The surface covered by this binder, on shikimate kinase from Acidobacteriaceae, is a patch of short helical stretches and the loops beside them. It is rich in alanine, valine and leucine, with a few charged side chains among them. All the structures and binding changes described here came from computer prediction, and none was measured at the bench.

Target sequence: MPLPSTIRRIVLTGFMGAGKSTTGALLAQTLGWRFIDSDAAIEARTGRPIGKIFAEDGEAAFRVVEADTIREHTRGQDLVLALGGGAMEHLRTRDVLKSLDETRVVFLDAPLEVMVARCVAQPEAAERPVLADRDGLLVRLTNRLPHYRTAHLTVSTADLTPEKVAERILWELSGTHSEAMRTDEKGLPKQ

Starting design, a 64-residue minibinder: MTKEEFIELVKKNAEYFKDIFGDFLRERFGKKFPEKLTLEELYEKWKSGEYDLADAIVNAIIYM

Predicted starting complex, target first:
Amino acid sequence: MPLPSTIRRIVLTGFMGAGKSTTGALLAQTLGWRFIDSDAAIEARTGRPIGKIFAEDGEAAFRVVEADTIREHTRGQDLVLALGGGAMEHLRTRDVLKSLDETRVVFLDAPLEVMVARCVAQPEAAERPVLADRDGLLVRLTNRLPHYRTAHLTVSTADLTPEKVAERILWELSGTHSEAMRTDEKGLPKQ
Amino acid sequence: MTKEEFIELVKKNAEYFKDIFGDFLRERFGKKFPEKLTLEELYEKWKSGEYDLADAIVNAIIYM
Repeated sequence: MPLPSTIRRIVLTGFMGAGKSTTGALLAQTLGWRFIDSDAAIEARTGRPIGKIFAEDGEAAFRVVEADTIREHTRGQDLVLALGGGAMEHLRTRDVLKSLDETRVVFLDAPLEVMVARCVAQPEAAERPVLADRDGLLVRLTNRLPHYRTAHLTVSTADLTPEKVAERILWELSGTHSEAMRTDEKGLPKQ
Repeated sequence: MTKEEFIELVKKNAEYFKDIFGDFLRERFGKKFPEKLTLEELYEKWKSGEYDLADAIVNAIIYM
């Protein structure tokens, strides 16, 4: 499915368990583009697991490294980038994304129950303290939603396979359903 | 993954999450999983391809 030539990067945001990396890899494969997971890129850049960076250096230091890593990779084009769940909370990362031409930010949304089901099914899930704190997860989501909602496009992923989510993203971004309505109806800021 | 590895994974995650998310997941998935299945039965459904790993673990969580 062809994209407009004005779109050269797609950035996926969303809460943990939204399927960003799985959907992102499929989307990049379909487009013949690079796929980057920002958490994996941070670990490759620093040589440290994300958990160790948080524990040893703190969240504020992690967010600076995260924003710098995103900036470095978004210098290139033909890229699908999956962001960590908290990346959009940090103003520096939002500023990097706002400065990019030819880029669409896509929020992958799902009911929390669906996202939890995906998370608790992971082999290492019982070793992740964040998943044991149900109320903390709800607060975390509530704090992040306003930032996710600044995306150019929101796609509901409930009851869709990752393949169908990728197809839906391409359909929405291609403009084949309505180009005139796209400039007026969606209310998204132009980039 | 071996049968023993499957059963241990499902049991570990279900025991850890049952009190945290059991009622929460039952609300969304109770109709999909209308009956409690044994760990052996979950393995057989996973091996056959009827359930993926998440199906098996969610069933175990909501009935354990």

The binder began with its first helix lying across the patch. Its F17, I20, F21, F24, L25 and F29 faced a largely nonpolar strip that included the target's V116, A117, V120, L131 and A132, while I57 and V58 reached in from its third helix. Each mutant carried one substitution and was compared with the template, meaning the best design up to that point. Substitutions always refer to the binder.

## Mutant 1: R28Y

R28Y was predicted to strengthen binding. The binder's arginine had rested against the target's E113 without forming a salt bridge, and tyrosine touched the same residue. The contacts alone did not explain the gain, though a flat, fairly rigid ring may cover the glutamate's carbon chain better than a flexible arginine. Y28 became part of the template.

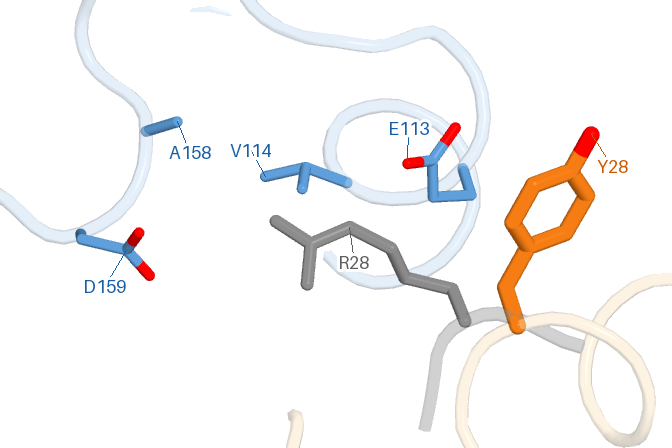
R28Y near the target's E113 and V114, with the old side chain in gray, the new one in orange and target residues in blue. Only one of the repeated predictions is pictured each time, with dashes for its possible hydrogen bonds; the discussion ignores those that don't recur across predictions.

## Mutant 2: F17M

F17M was predicted to weaken binding sharply. The phenylalanine had nestled among the target's V120, A125, A126 and L131, but with methionine the binder could not be placed reliably. Methionine is also hydrophobic, so the loss suggested that this hollow needed the breadth and stiffness of a ring. The template kept F17.

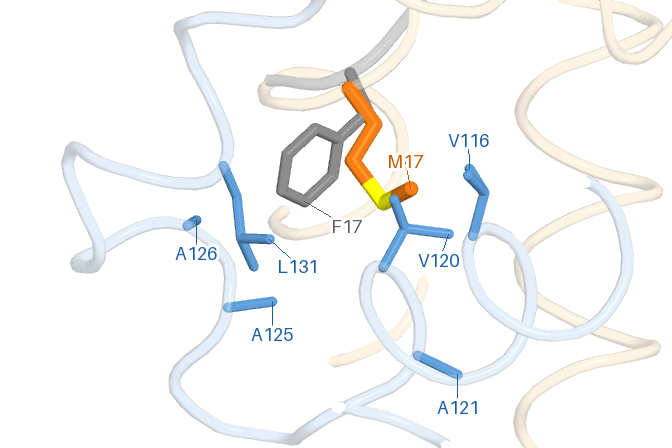
F17M laid onto the template's pose, with the target's V120, A125, A126 and L131.

## Mutant 3: F21R

With F21R, predicted binding became much weaker. The binder's F21 had lain against V116, V120 and R134 of the target, and the mutant yielded no trustworthy complex. Arginine would bring a positive charge next to two valines and another arginine, probably paying both for burial and for repulsion. The substitution was dropped.

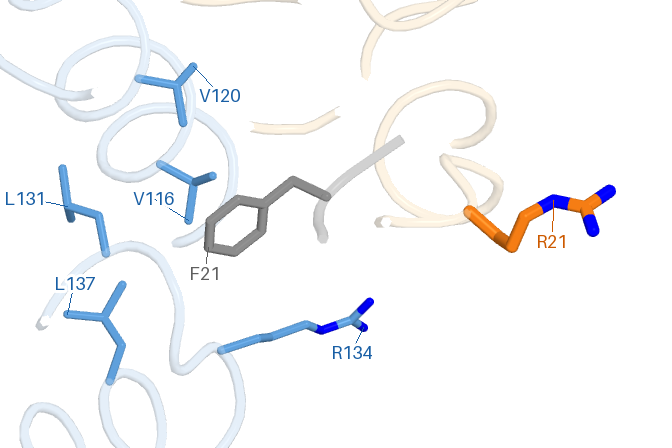
F21R overlaid on the template's pose, near the target's V116, V120 and R134.

## Mutant 4: L25Y

L25Y was also predicted to weaken binding greatly. In the template, the leucine sat on the target's V116 and A117, whereas the tyrosine mutant had no dependable binding arrangement. Those small nonpolar side chains offer nothing to a hydroxyl, and tyrosine's polar tip may have been difficult to accommodate. Leucine stayed.

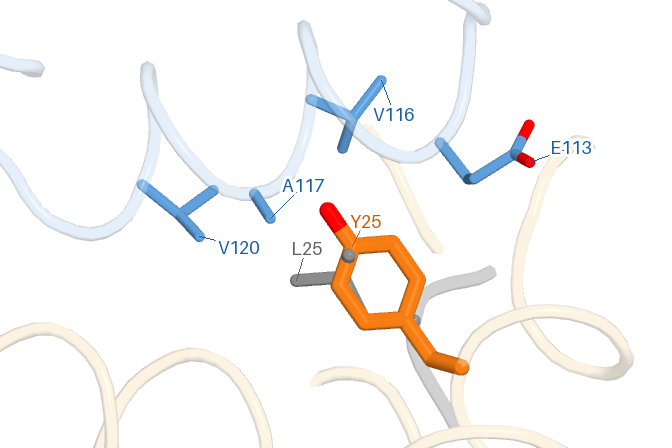
L25Y beside the target's E113, V116, A117 and V120.

## Mutant 5: N13R

The prediction for N13R was stronger binding. Like the asparagine before it, the arginine hydrogen-bonded to the target's backbone at V120 and Q122. The differences lay elsewhere. The binder's Y16 gained a hydrogen bond to the backbone of A126, and its F21 reached L131 and L137. Meanwhile its L9 left P123, and its K12 lost both a contact with A126 and a salt bridge to E127.

A longer side chain may have preserved the backbone bonds while letting the helix settle into a better position. R13 joined Y28 in the template.

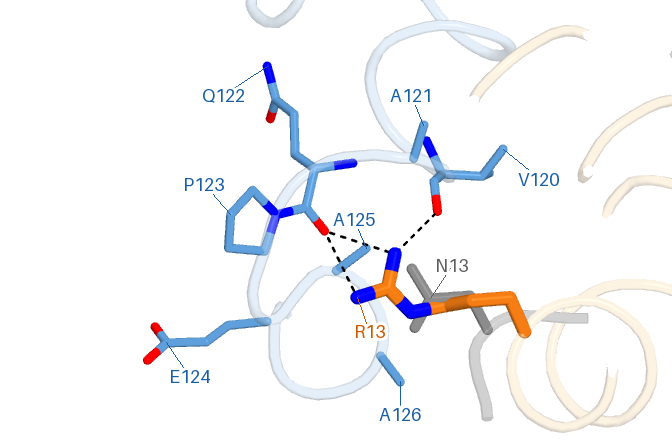
N13R alongside the target segment from V120 to A126.

## Mutant 6: F29K

F29K was predicted to weaken binding. The phenylalanine had spanned the target's E113, V114 and A117, while lysine touched only E113. The binder's L25 picked up E113, but its I61 slipped off V120. A positive charge near a glutamate might look attractive, yet no salt bridge appeared, and uncovering the valine and alanine was the likely cost. F29 was retained.

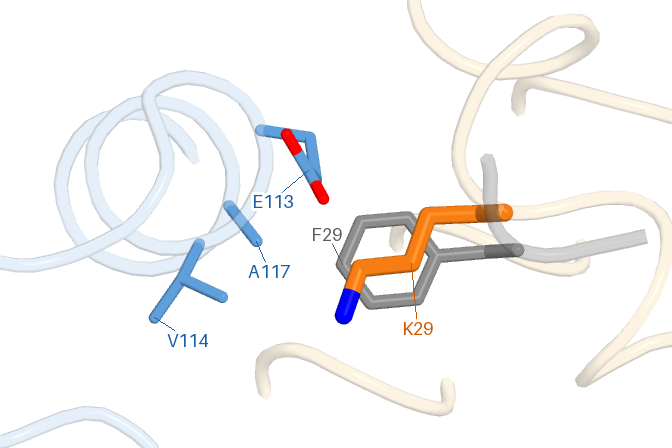
F29K with the target's E113, V114 and A117.

## Mutant 7: F17W

Enlarging the ring through F17W gave weaker predicted binding. Tryptophan kept the target's V120 and L131, but exchanged A125 and A126 for R134 and L137. The binder's R13 lost its hydrogen bond to V120, and its Y16 lost hold of A126 altogether.

The larger ring seemed to fit only by pointing elsewhere and disturbing its neighbors. It fared less badly than methionine had, consistent with a preference for an aromatic side chain, but the template was unchanged.

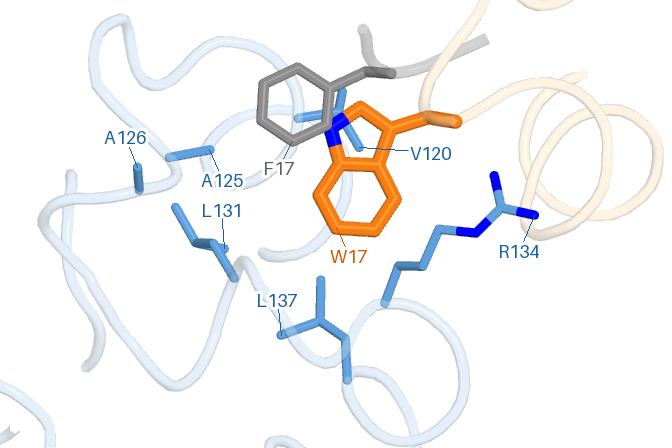
F17W among the target's V120, A125, A126, L131, R134 and L137.

## Mutant 8: F17I

For F17I, the predicted weakening was large. Isoleucine still touched the target's V120 and L131 but did not reach A125 or A126. The binder's F21 and I61 also came away from V120, and its F24 from V116. New contacts farther along the helix, from L25 to E113 and from Y28 to P111 and V114, did not compensate.

Of the side chains tried here, only phenylalanine was seen to bridge the whole hollow, which pointed to shape as well as hydrophobicity. It remained in place.

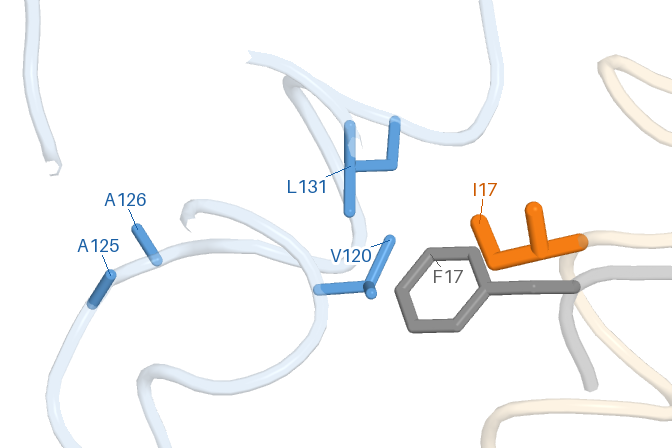
F17I facing the target's V120, A125, A126 and L131.

## Mutant 9: I20V

I20V, which removed a single carbon, was predicted to weaken binding. Isoleucine had rested on the target's A132. Valine kept that contact and added R134, while the binder's F29 lost V114. These changes offered no clear explanation, although the smaller side chain may have fitted less snugly against the alanine. The template held on to I20.

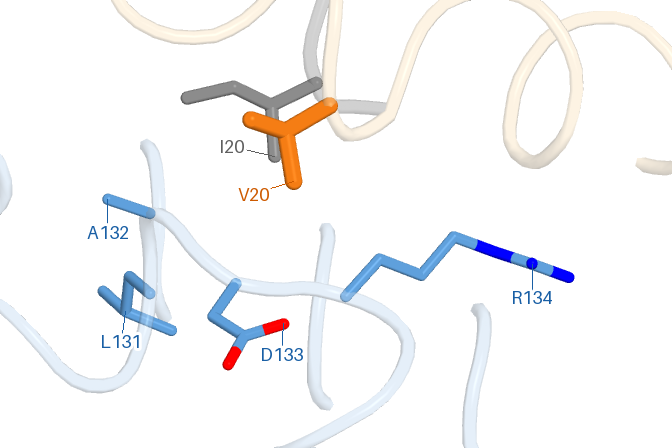
I20V next to the target's L131, A132, D133 and R134.

## Mutant 10: F21Q

F21Q brought a steep fall in predicted binding. In this template the phenylalanine touched the target's V116, V120, L131, R134 and L137, and with glutamine no convincing complex emerged. Since a neutral replacement fared poorly too, charge was unlikely to be the whole story behind F21R. Both substitutions removed an aromatic ring from mostly hydrophobic surroundings. Glutamine was not carried forward.

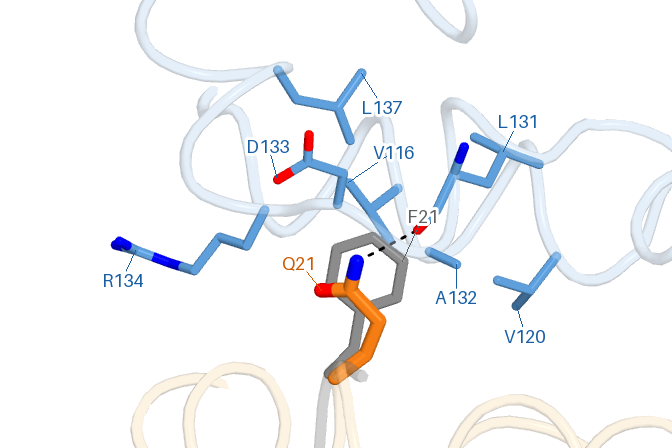
F21Q surrounded by the target's V116, V120, L131, R134 and L137.

## Mutant 11: L25E

L25E was predicted to make binding far weaker. The leucine had been resting on the target's V116, and the mutant's placement was too uncertain to read contacts from. A glutamate would have to give up water against that valine, close to the like charge of the target's E113. Either penalty could have contributed, and L25 was kept.

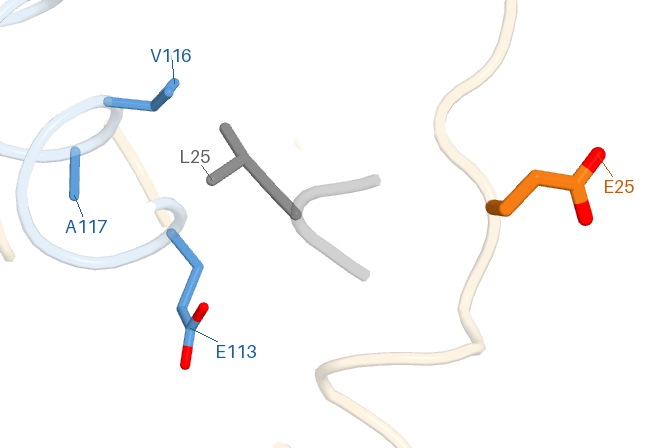
L25E superimposed on the template's pose, by the target's E113, V116 and A117.

## Mutant 12: L25F

L25F left predicted binding about the same. Phenylalanine extended the leucine's contact with the target's V116 to A117 and V120. At the same time, the binder's F21 lost L131 and its I61 lost V120, so gains and losses may have canceled.

There was evidently room for a ring. That made the hydroxyl the likelier problem in L25Y, although that mutant had been built on an earlier template. With no clear advantage to phenylalanine, leucine stayed.

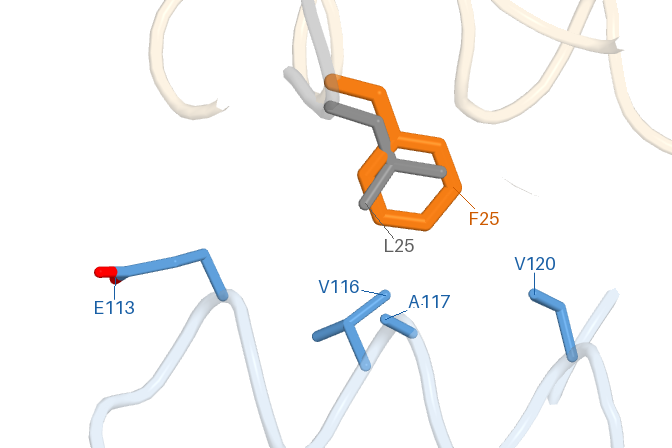
L25F against the target's V116, A117 and V120.

## Mutant 13: L25A

Trimming the side chain with L25A was predicted to weaken binding severely. Where leucine had reached the target's V116, alanine would probably leave a gap, and the mutant gave no reliable docked structure. Taken together, the substitutions at this position suggested a need for a side chain that was both sizable and wholly nonpolar. The template did not change.

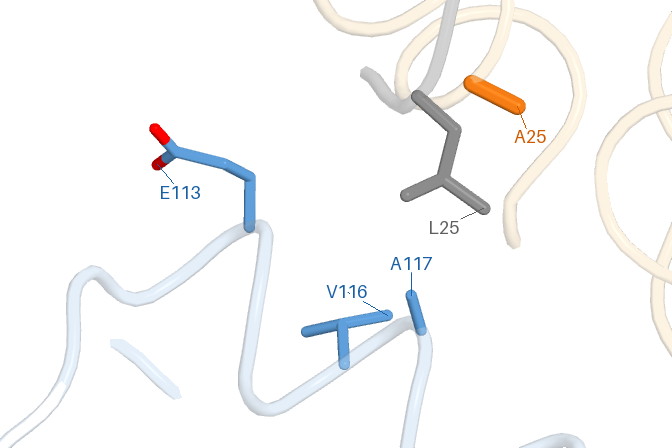
L25A near the target's E113, V116 and A117.

## Mutant 14: R13Q

R13Q made little difference to predicted binding. Glutamine formed the same hydrogen bonds to the target's backbone at V120 and Q122. The binder's L9 regained P123, while its Y16 lost the bond to A126 and its F21 lost L131.

A positive charge therefore seemed unnecessary, and those Y16 and F21 contacts could not by themselves account for the benefit of N13R. What arginine and glutamine share is a hydrogen bond donor with more reach than asparagine's. R13 remained in the template.

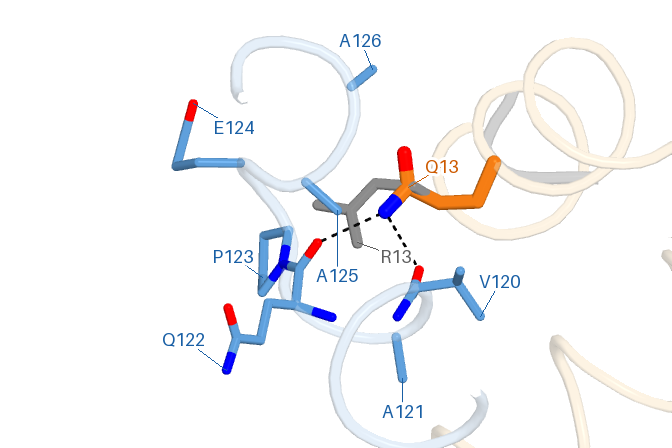
R13Q beside the target's V120, A121, Q122 and A125.

## Mutant 15: I20M

I20M was predicted to weaken binding considerably. Methionine kept the isoleucine's contact with the target's A132 and added L131, so the contacts did not account for the drop. With valine also falling short, the position may have suited isoleucine's particular combination of length and branching. Touching more target residues had helped neither replacement, and I20 stayed.

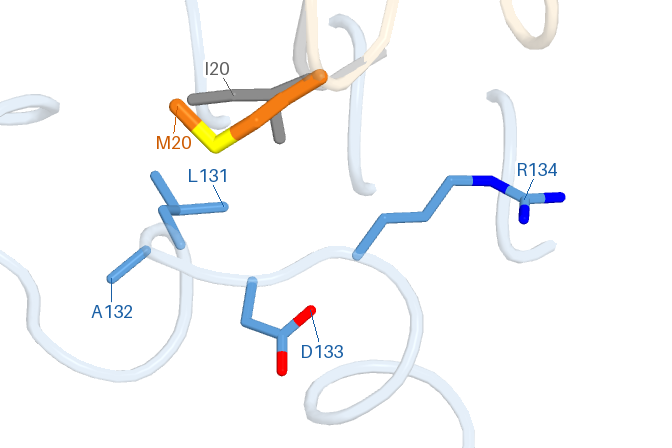
I20M with the target's L131, A132, D133 and R134.

## Mutant 16: F21Y

Adding a hydroxyl with F21Y was predicted to strengthen binding. Tyrosine kept the ring's contacts with the target's V116, L131, R134 and L137, gave up V120, and formed a hydrogen bond to the backbone of L131. Elsewhere on the binder, the backbone of I20 bonded to R134, L25 touched E113, and Y28 reached P111.

Unlike arginine or glutamine, tyrosine offered a polar group without sacrificing the ring. Its hydroxyl also found a partner, which probably repaid the cost of leaving water. Y21 entered the template.

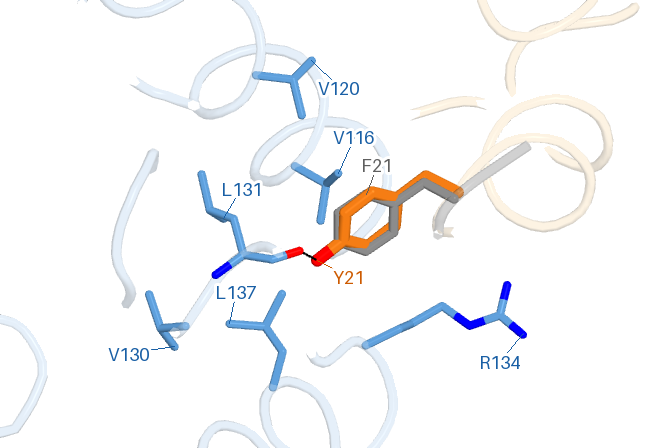
F21Y amid the target's V116, V120, L131, R134 and L137.

## Mutant 17: V58D

V58D was predicted to weaken binding heavily. The valine, on the binder's third helix, had covered the target's A117, and the aspartate mutant could not be positioned with any certainty. An alanine methyl group cannot stabilize a buried carboxylate. Aspartate is also a poor helix former and might have unsettled the binder itself. V58 was kept.

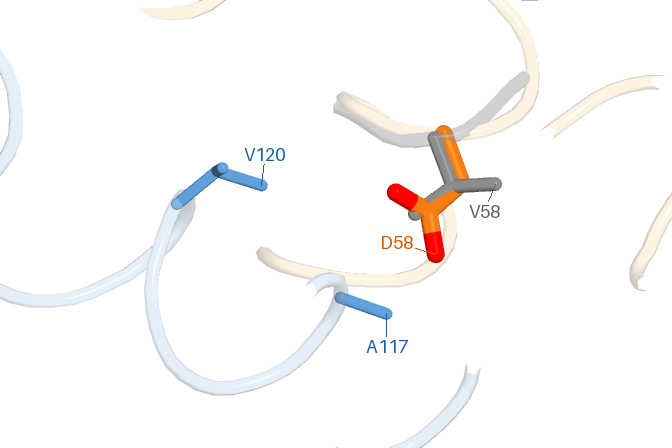
V58D placed on the template's pose, opposite the target's A117 and V120.

## The resulting design

The best design overall was mutant 16, carrying N13R+F21Y+R28Y. It was predicted to bind far more strongly than the starting design, and its interface was modelled with confidence.

Final sequence: MTKEEFIELVKKRAEYFKDIYGDFLREYFGKKFPEKLTLEELYEKWKSGEYDLADAIVNAIIYM

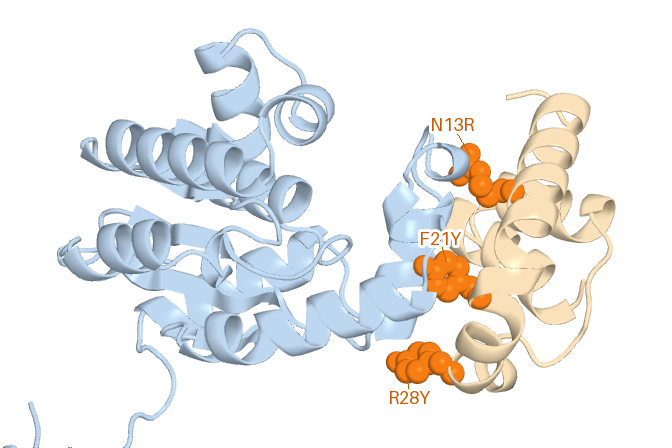
The whole final complex, with the target in pale blue, the binder in pale orange and the side chains that differ from the start as orange spheres.

## What this target wants

The predictions favored a closely fitted hydrophobic face on the binder's first helix, centered on positions 17, 20, 21 and 25. Position 17 did best with phenylalanine, bridging the target's V120, A125, A126 and L131, and position 20 with isoleucine against A132. Position 21 called for an aromatic ring, preferably tyrosine with its bond to the L131 backbone. Position 25 accepted leucine or phenylalanine over V116.

Around that center, the predictions favored a long hydrogen bond donor, arginine or glutamine, at 13 for the target's backbone at V120 and Q122. They preferred tyrosine to arginine at 28, and nonpolar cover for A117 from F29 and V58. The binder's Y16, F24 and I57 also lay in the final interface but were never varied.

The changes to avoid were charges at 21, 25, 29 or 58, loss of the ring at 17 or 21, and alanine or tyrosine at 25. Even conservative hydrophobic swaps at 17 and 20 weakened predicted binding. On this surface, polar groups were favored chiefly where they could reach the target's backbone while leaving the hydrophobic fit intact.